The target is the archaeal large ribosomal subunit protein eL30.

Target sequence: MVKIDVSKEIRRAVDTGKVIFGTKNSEKSLKNGSGRLIIIANNAPKLVKEKLVSFAEIGKTPHHIFEGSGLELGSVCGKPFTISTMVIQDAGKSKVLEIAKQ

Starting binder sequence: DPDDAGLTDADLRAVRRRFRRRVTRYLDAGRYRELERLVRAAAEIDSPRQHRVHREVLREVFAEHQ

The predicted pose of the binder on its target:
Amino acid sequence: MVKIDVSKEIRRAVDTGKVIFGTKNSEKSLKNGSGRLIIIANNAPKLVKEKLVSFAEIGKTPHHIFEGSGLELGSVCGKPFTISTMVIQDAGKSKVLEIAKQ
Amino acid sequence: DPDDAGLTDADLRAVRRRFRRRVTRYLDAGRYRELERLVRAAAEIDSPRQHRVHREVLREVFAEHQ
Repeated sequence: MVKIDVSKEIRRAVDTGKVIFGTKNSEKSLKNGSGRLIIIANNAPKLVKEKLVSFAEIGKTPHHIFEGSGLELGSVCGKPFTISTMVIQDAGKSKVLEIAKQ
Repeated sequence: DPDDAGLTDADLRAVRRRFRRRVTRYLDAGRYRELERLVRAAAEIDSPRQHRVHREVLREVFAEHQ
């Protein structure tokens, strides 16, 4: 069985697709249905995670809890800052959307 | 602000160090479009504490650049 490398596919989506960073921006994307997958860092505050997951479920957008900190998710995205929440709008050449099917 | 919640002083120190290294590298290499994209992406996060670090680093690096 071929295992999806989560970090690799996230980076590929950043490099070749369209992504949104930031919790307020991600929330807007969930509310207007423009996202295909929301990714939330494991160490995001519990209330923030619960709110975003609820919005994702209401809008039928899959979510993924990244197994790492916001600093690690930032590094995965090739960014020198923390990323607590992000939304994939266009997967580009990545298989990142397949993460939500696991 | 939701992206500030849970940030530690250690996180901010790591961000300062990594952001400075990246900005310096792009500036020294003349990769100005990439620097612009970095700054724009950094502005997307909802973290005033990190934004302050970003502004401080940019000011310092540009003042030292020659």

All structures and outcomes here are computed rather than measured, with each design judged at its predicted binding interface.

## Variant 1

Q: The binder's Pro2 rests against target Thr23 and Lys24, and its Leu7 against target Thr82. Is P2R/L7M predicted to improve the fit?

A: No, predicted binding worsens, so the starting design remains the parent for the next variant. Arg2 keeps only Thr23, and Met7 just grazes Thr82. The binder's Gly6 gains a backbone hydrogen bond to target Asn43, but the longer, more flexible side chains seem to pack less snugly.

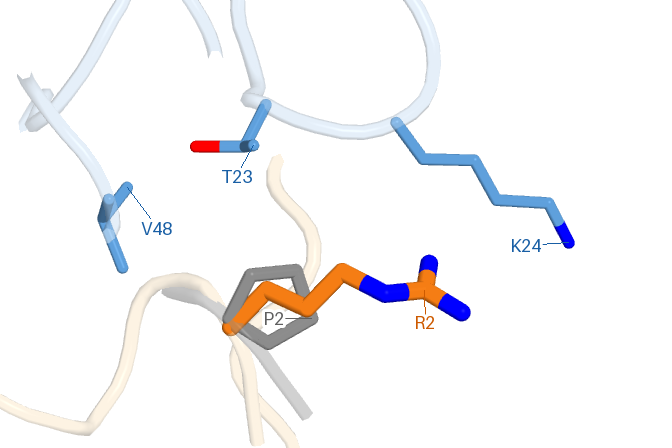
P2R near target Thr23, Lys24 and Val48, with the old side chain gray, the new one orange and target residues blue. Each close-up shows one of several predicted models, with close polar atoms joined by dashes; the description keeps to bonds found in a majority of the models.

## Variant 2

Q: In the binder, Ala41 (helix 3) packs against target Phe21, and His54 (helix 4) grazes target Phe81. Does A41L/H54F gain or lose predicted affinity?

A: Neither; it is about unchanged, and the parent stays. Phe54 packs against Phe81, but Leu41 only brushes target Phe21, Lys79 and Phe81. The binder's Ile45 picks up Phe21 while its Glu44 lets go of it, so gains and losses may cancel.

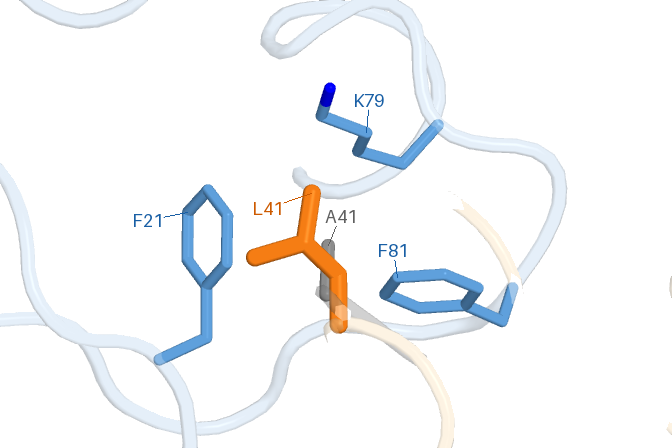
A41L with target Phe21, Lys79 and Phe81.

## Variant 3

Q: The binder's Asp3 touches target Gly22 and hydrogen-bonds to the side chain and backbone of Thr23. Its Glu44 packs against target Phe21 and hydrogen-bonds to that residue's backbone and to Asn25. True or false: the predictions favor D3E/E44Q over the parent.

A: True, and this becomes the parent. Glu3 keeps both Thr23 bonds and, being one carbon longer, reaches target Ser84. Gln44 holds Phe21 as before, though the Asn25 bond goes, as does binder Pro2's contact with Thr23. Either the added reach or the removed charge could be responsible.

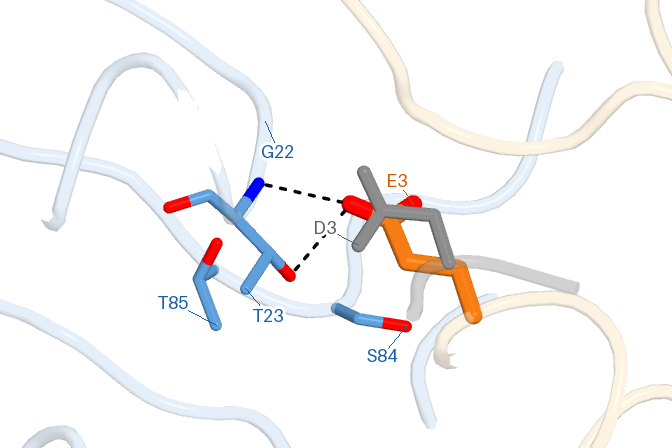
D3E with target Gly22, Thr23, Ser84 and Thr85.

## Variant 4

Q: The binder's Gln44 holds target Phe21, while its loop residue Asp46 packs against target Lys24 and hydrogen-bonds to the backbone of Thr23 and Lys24. How would the predicted affinity of Q44D/D46E compare?

A: It is far lower, and the parent is kept. Asp44 hardly reaches Phe21 or Asn25, and Glu46 still touches Lys24 but loses the backbone bonds. Hydrogen bonds need precise geometry, which shortening one side chain and lengthening the other probably spoils.

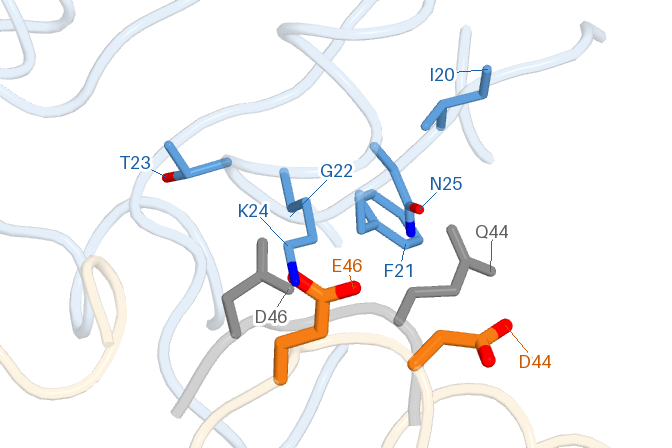
Q44D/D46E along target Ile20 to Asn25.

## Variant 5

Q: Two binder loop residues, Leu7 and Ile45, lie against target Thr82 and Phe81 respectively. Does L7S/I45W compromise predicted binding?

A: Yes, severely, and it is discarded. The binder can no longer be placed reliably, so there are no contacts to read. Serine may remove useful hydrophobic packing, and tryptophan may be too large for the space by Phe81.

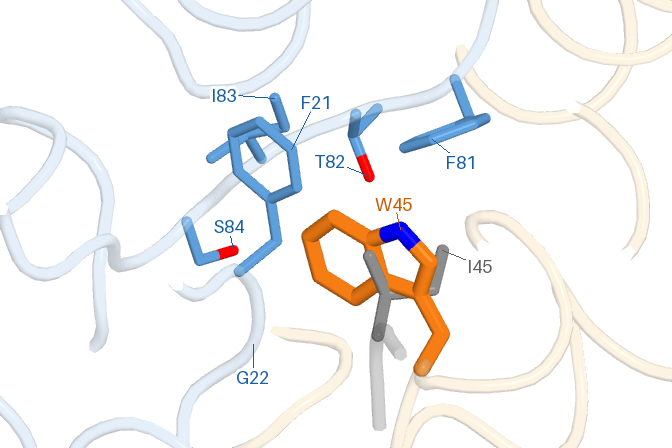
I45W with target Phe21, Gly22 and Phe81 to Ser84.

## Variant 6

Q: The binder's Ala14 (helix 2) touches target Leu71, and its Ala42 (helix 3) touches target Phe81. Does A14E/A42V improve modelled complementarity?

A: No, predicted binding worsens, and the parent stands. Both new residues keep their partners. The binder's Leu38 gains Phe81, while its Ala41 loses target Phe21. A charge beside nonpolar Leu71 may be costly, or the branched valine may nudge helix 3 out of place.

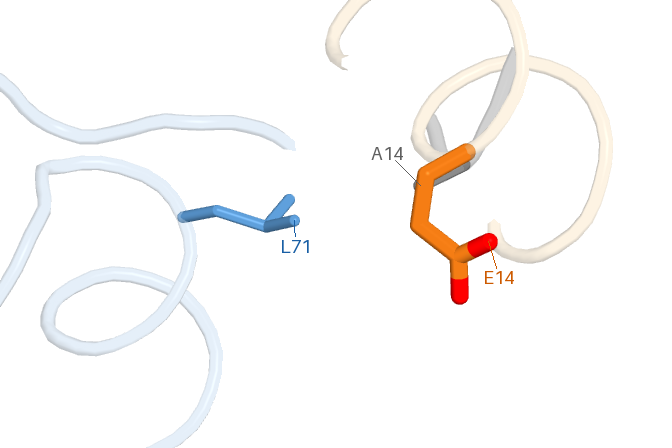
A14E beside target Leu71.

## Variant 7

Q: Neither Arg21 (binder helix 2) nor Glu34 (binder helix 3) makes a lasting contact with the target. Does R21A/E34A gain or lose predicted affinity?

A: It gains, and becomes the parent. The alanines make no lasting contact either, so the interface does not explain the result. Alanine favors helices and might steady the binder's fold.

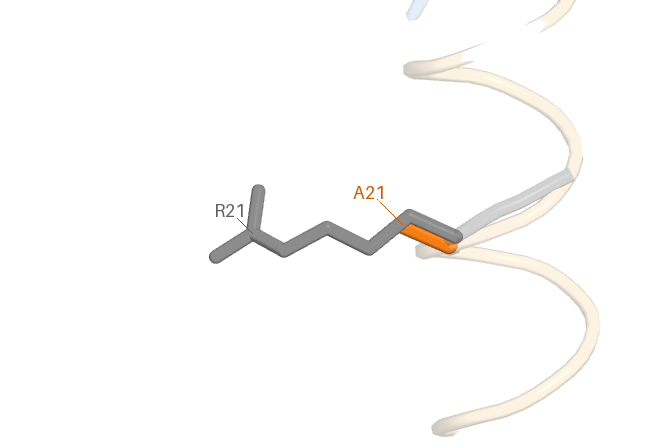
R21A, with no target residue close enough to be drawn.

## Variant 8

Q: The binder's Glu3 hydrogen-bonds to target Thr23 and touches Ser84, and its Ala42 meets target Phe81. True or false: E3Q/A42Y is expected to favor binding.

A: False; it strongly disfavors predicted binding and is dropped. Gln3 stays by Ser84 but trades the Thr23 bonds for one to the backbone of target Thr82. Tyr42 still meets Phe81. Thr23 may prefer a carboxylate, and a ring may crowd the space that alanine filled.

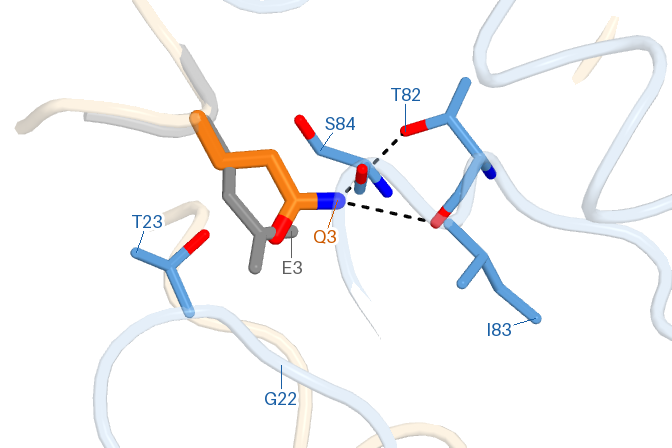
E3Q with target Gly22, Thr23 and Thr82 to Ser84.

## Variant 9

Q: In binder helix 4, His54 grazes target Phe81 and Glu64 has no regular target partner. How would a version carrying H54F/E64A compare in predicted affinity?

A: It is comparable, so the parent stays. Phe54 packs against Phe81, as in variant 2, and Ala64 finds no partner. The added aromatic contact brings no evident benefit in this pairing.

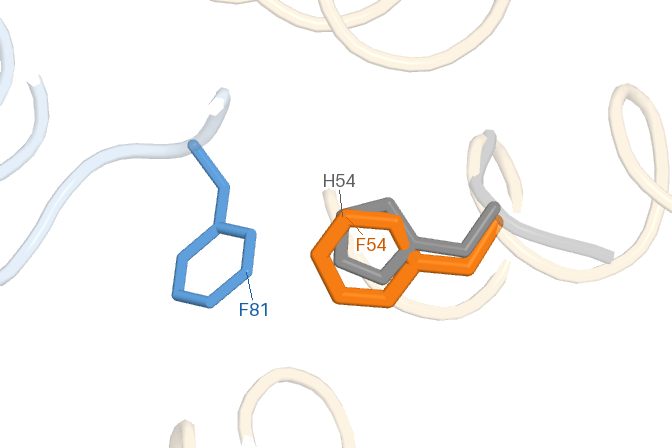
H54F beside target Phe81.

## Variant 10

Q: The binder's Glu3 engages target Thr23 and Ser84, and its Arg18 (helix 2) lies across target Leu71 and Pro80. Does E3T/R18N compromise predicted binding?

A: Yes, and it is not kept. Thr3 only skims Thr23 and Ser84, without the hydrogen bonds, and Asn18 keeps Pro80 but loses Leu71. Both side chains appear too short, even though the binder's Asp46 adds packing against target Gly22 and Thr23.

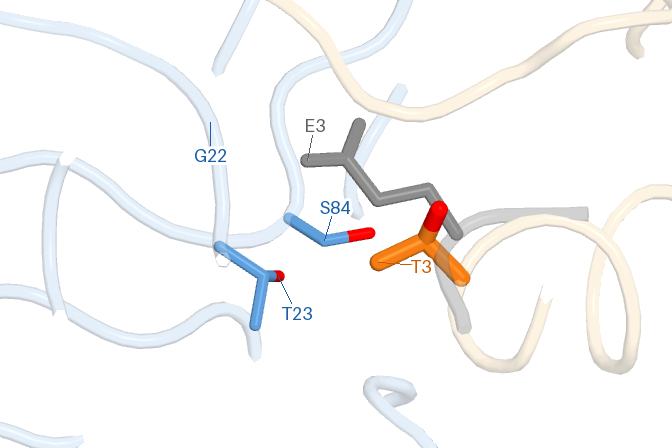
E3T with target Gly22, Thr23 and Ser84.

## Variant 11

Q: The binder's Ala42 and Ile45 both pack against target Phe81. Is A42W/I45E predicted to improve the fit?

A: No, predicted binding is far worse, and the parent remains. No trustworthy bound arrangement emerges. Tryptophan would extend the pattern of larger residues faring poorly at position 42, and glutamate puts a charge against a nonpolar ring, but their effects cannot be separated.

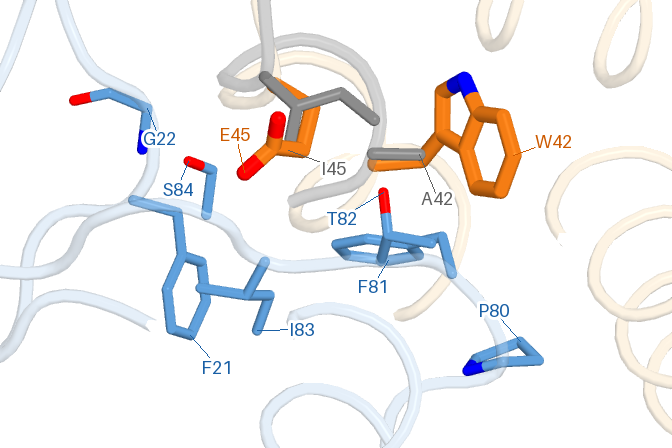
A42W/I45E with target Phe21, Gly22 and Pro80 to Ser84.

## Variant 12

Q: The binder's Arg18 spans target Leu71 and Pro80. Its Gln50 (helix 4) packs against target Thr82 and hydrogen-bonds to both its side chain and backbone. Does R18K/Q50M gain or lose predicted affinity?

A: It loses a great deal and is set aside. Lys18 keeps Pro80 and bonds to target Ser75 but leaves Leu71, and the binder's Phe19 slips off Pro80. Met50 touches Phe81 and Thr82, but without an amide it forms neither hydrogen bond. The new contacts apparently cannot replace the old.

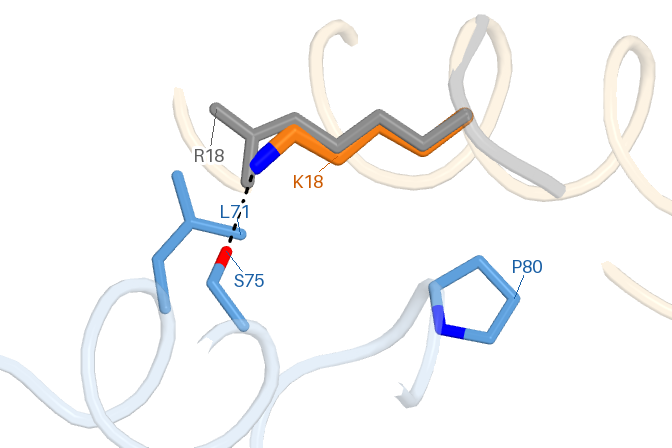
R18K with target Leu71, Ser75 and Pro80.

## Variant 13

Q: The binder's Glu3 contacts target Thr23 and Ser84, and its Phe19 (helix 2) rests on target Pro80. True or false: the predictions favor E3D/F19L.

A: False; predicted binding weakens, and the parent stays. Asp3 retains the Thr23 bonds but misses Ser84. Leu19 still touches Pro80, while the binder's Gln50 loses its packing on target Thr82. Shorter reach may matter, as may the lost ring, since aromatics stack well on proline.

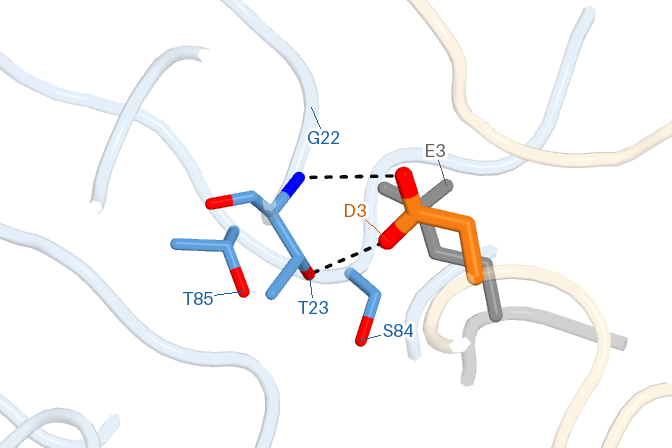
E3D with target Gly22, Thr23, Ser84 and Thr85.

## Variant 14

Q: In binder helix 2, Val15 packs against target Phe81 and Phe19 against target Pro80. How would the predicted affinity of V15H/F19Y compare with the parent's?

A: It is much lower, so neither substitution is kept. His15 keeps Phe81 and hydrogen-bonds to target Thr82, but Tyr19 hardly touches Pro80. Elsewhere, contacts with target Leu71, Ser84 and Thr23 are lost as others form. Larger, more polar groups on this nonpolar patch probably shift the whole binder.

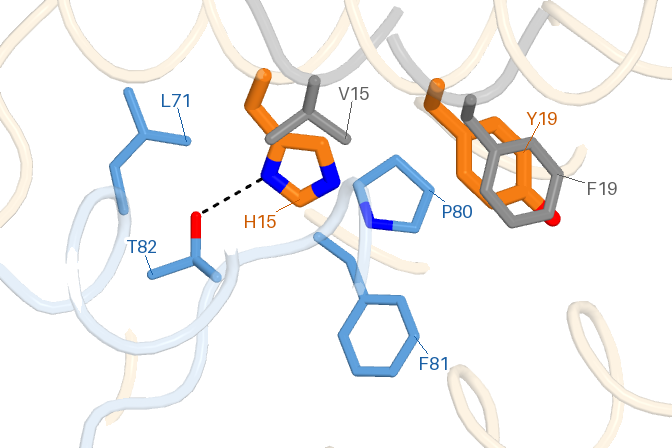
V15H/F19Y with target Leu71, Pro80, Phe81 and Thr82.

## Variant 15

Q: The binder's Leu38 (helix 3) packs against target Pro80, and its Gln50 hydrogen-bonds to target Thr82. Does L38F/Q50L compromise predicted binding?

A: Yes, badly, and the parent is retained. The binder's position becomes too uncertain to assign contacts. Leucine, like methionine in variant 12, cannot make the side-chain bonds to Thr82, and phenylalanine may also crowd Pro80.

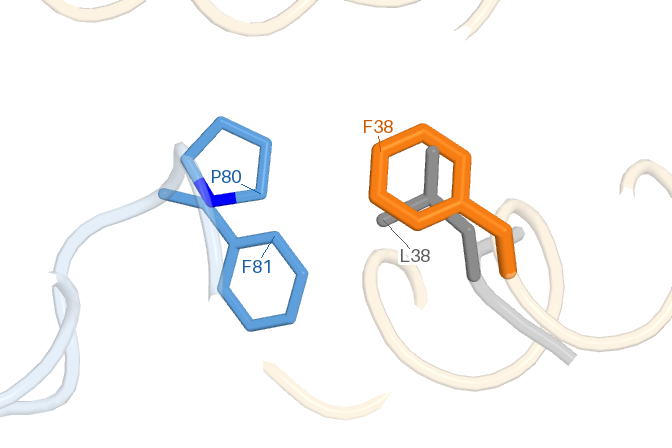
L38F with target Pro80 and Phe81.

## Variant 16

Q: The binder's Gly6 (helix 1) brushes target Asn43, and its Gln44 packs against target Phe21 and bonds to its backbone. Does G6L/Q44L improve modelled complementarity?

A: No, predicted binding falls sharply, and it is discarded. Leu6 gains packing against target Ala44 and Pro45, but Leu44 only skims Phe21, Gly22 and Asn25. Together with variant 4, this suggests position 44 needs both length and a polar tip. Losing glycine's backbone freedom could also contribute.

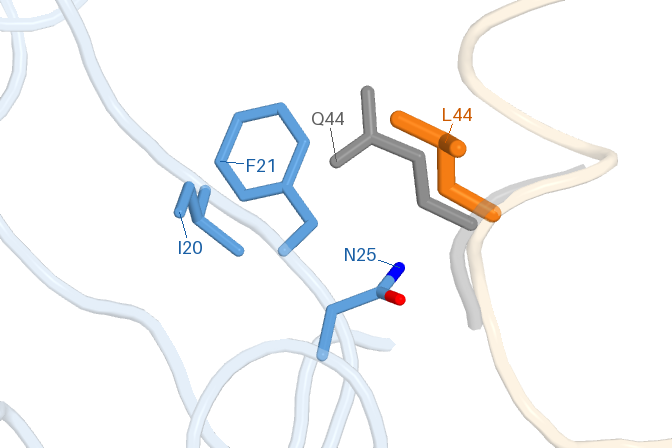
Q44L with target Ile20, Phe21 and Asn25.

## Variant 17

Q: The binder's Val39 (helix 3) has no lasting target contact, and its His54 grazes target Phe81. Does V39I/H54F gain or lose predicted affinity?

A: It gains, and becomes the parent. Phe54 packs against Phe81, the binder's Ala41 picks up target Lys79, and Ile39 still has no regular target partner. Since H54F brought no net gain in variants 2 and 9, Ile39 may help by adjusting the binder's internal packing, alone or together with Phe54.

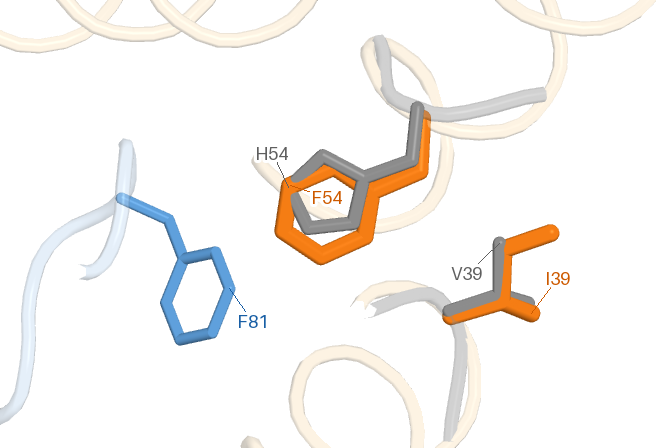
V39I/H54F with target Phe81.

## Variant 18

Q: The binder's Pro2 lightly touches target Pro45 and Val48, and its Asp46 packs against target Lys24 and bonds to the backbone of Thr23 and Lys24. True or false: P2Y/D46W is expected to favor binding.

A: False; predicted binding is far weaker, and the parent stays. Tyr2 finds no stable contact. Trp46 lies against Lys24 without the backbone bonds, and the binder's Gln50 loses its packing on target Thr82. As in variant 4, touching Lys24 seems a poor replacement for aspartate's hydrogen bonds.

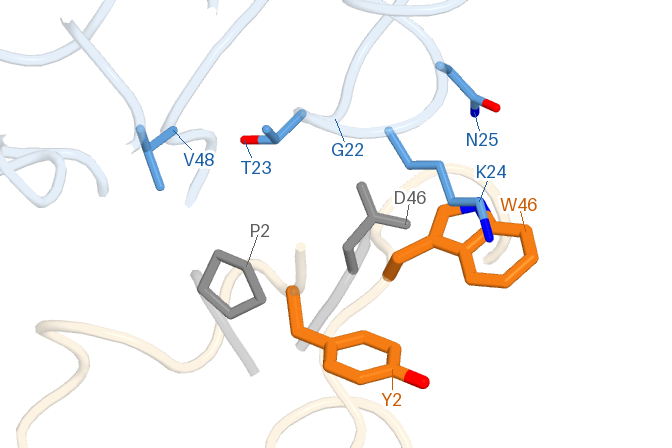
P2Y/D46W with target Gly22 to Asn25 and Val48.

## What the target favors

The best design is variant 17, which carries D3E/R21A/E34A/V39I/E44Q/H54F. It has a confidently modelled interface and is predicted to bind far better than the starting design.

Final binder sequence: DPEDAGLTDADLRAVRRRFRARVTRYLDAGRYRALERLIRAAAQIDSPRQHRVFREVLREVFAEHQ

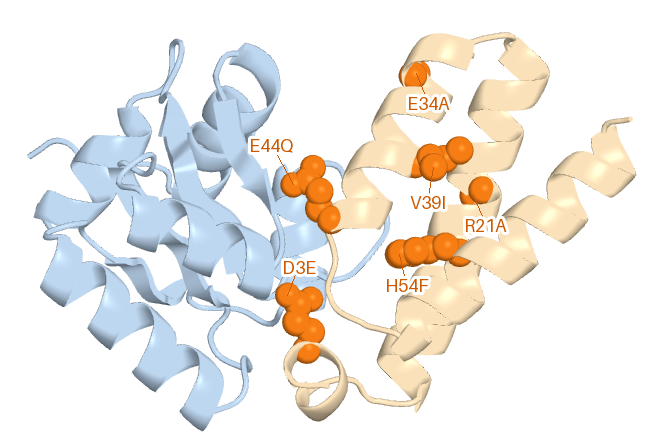
The final complex, with the target pale blue, the binder pale orange and side chains that differ from the start as orange spheres.

Because substitutions were made in pairs, preferences at single positions are inferences. The predictions favor a close-fitting, largely nonpolar surface around target Pro80 and Phe81. Binder Phe19, Leu38 and Arg22 cover Pro80, with Arg22 also bonding to the backbone of target Gly78. The long binder Arg18 bridges Pro80 and Leu71, which binder Ala14 also touches. Phe81 is met by the binder's Val15, Ile45, a small Ala42 and Phe54, although histidine is tolerated at 54.

Around this patch, the predictions favor polar side chains of the right length. Binder position 3 suits a carboxylate for target Thr23, with glutamate also reaching Ser84. Position 44 suits glutamine or glutamate for the backbone of target Phe21, position 46 aspartate for the backbone of Thr23 and Lys24, and position 50 glutamine for Thr82. Binder positions 21, 34 and 39 are worth exploring too, although they make no lasting target contact.

The predictions argue against added bulk at binder positions 42 and 45, new polar or charged groups against the nonpolar patch, and trading well-placed hydrogen bonds for hydrophobic contact.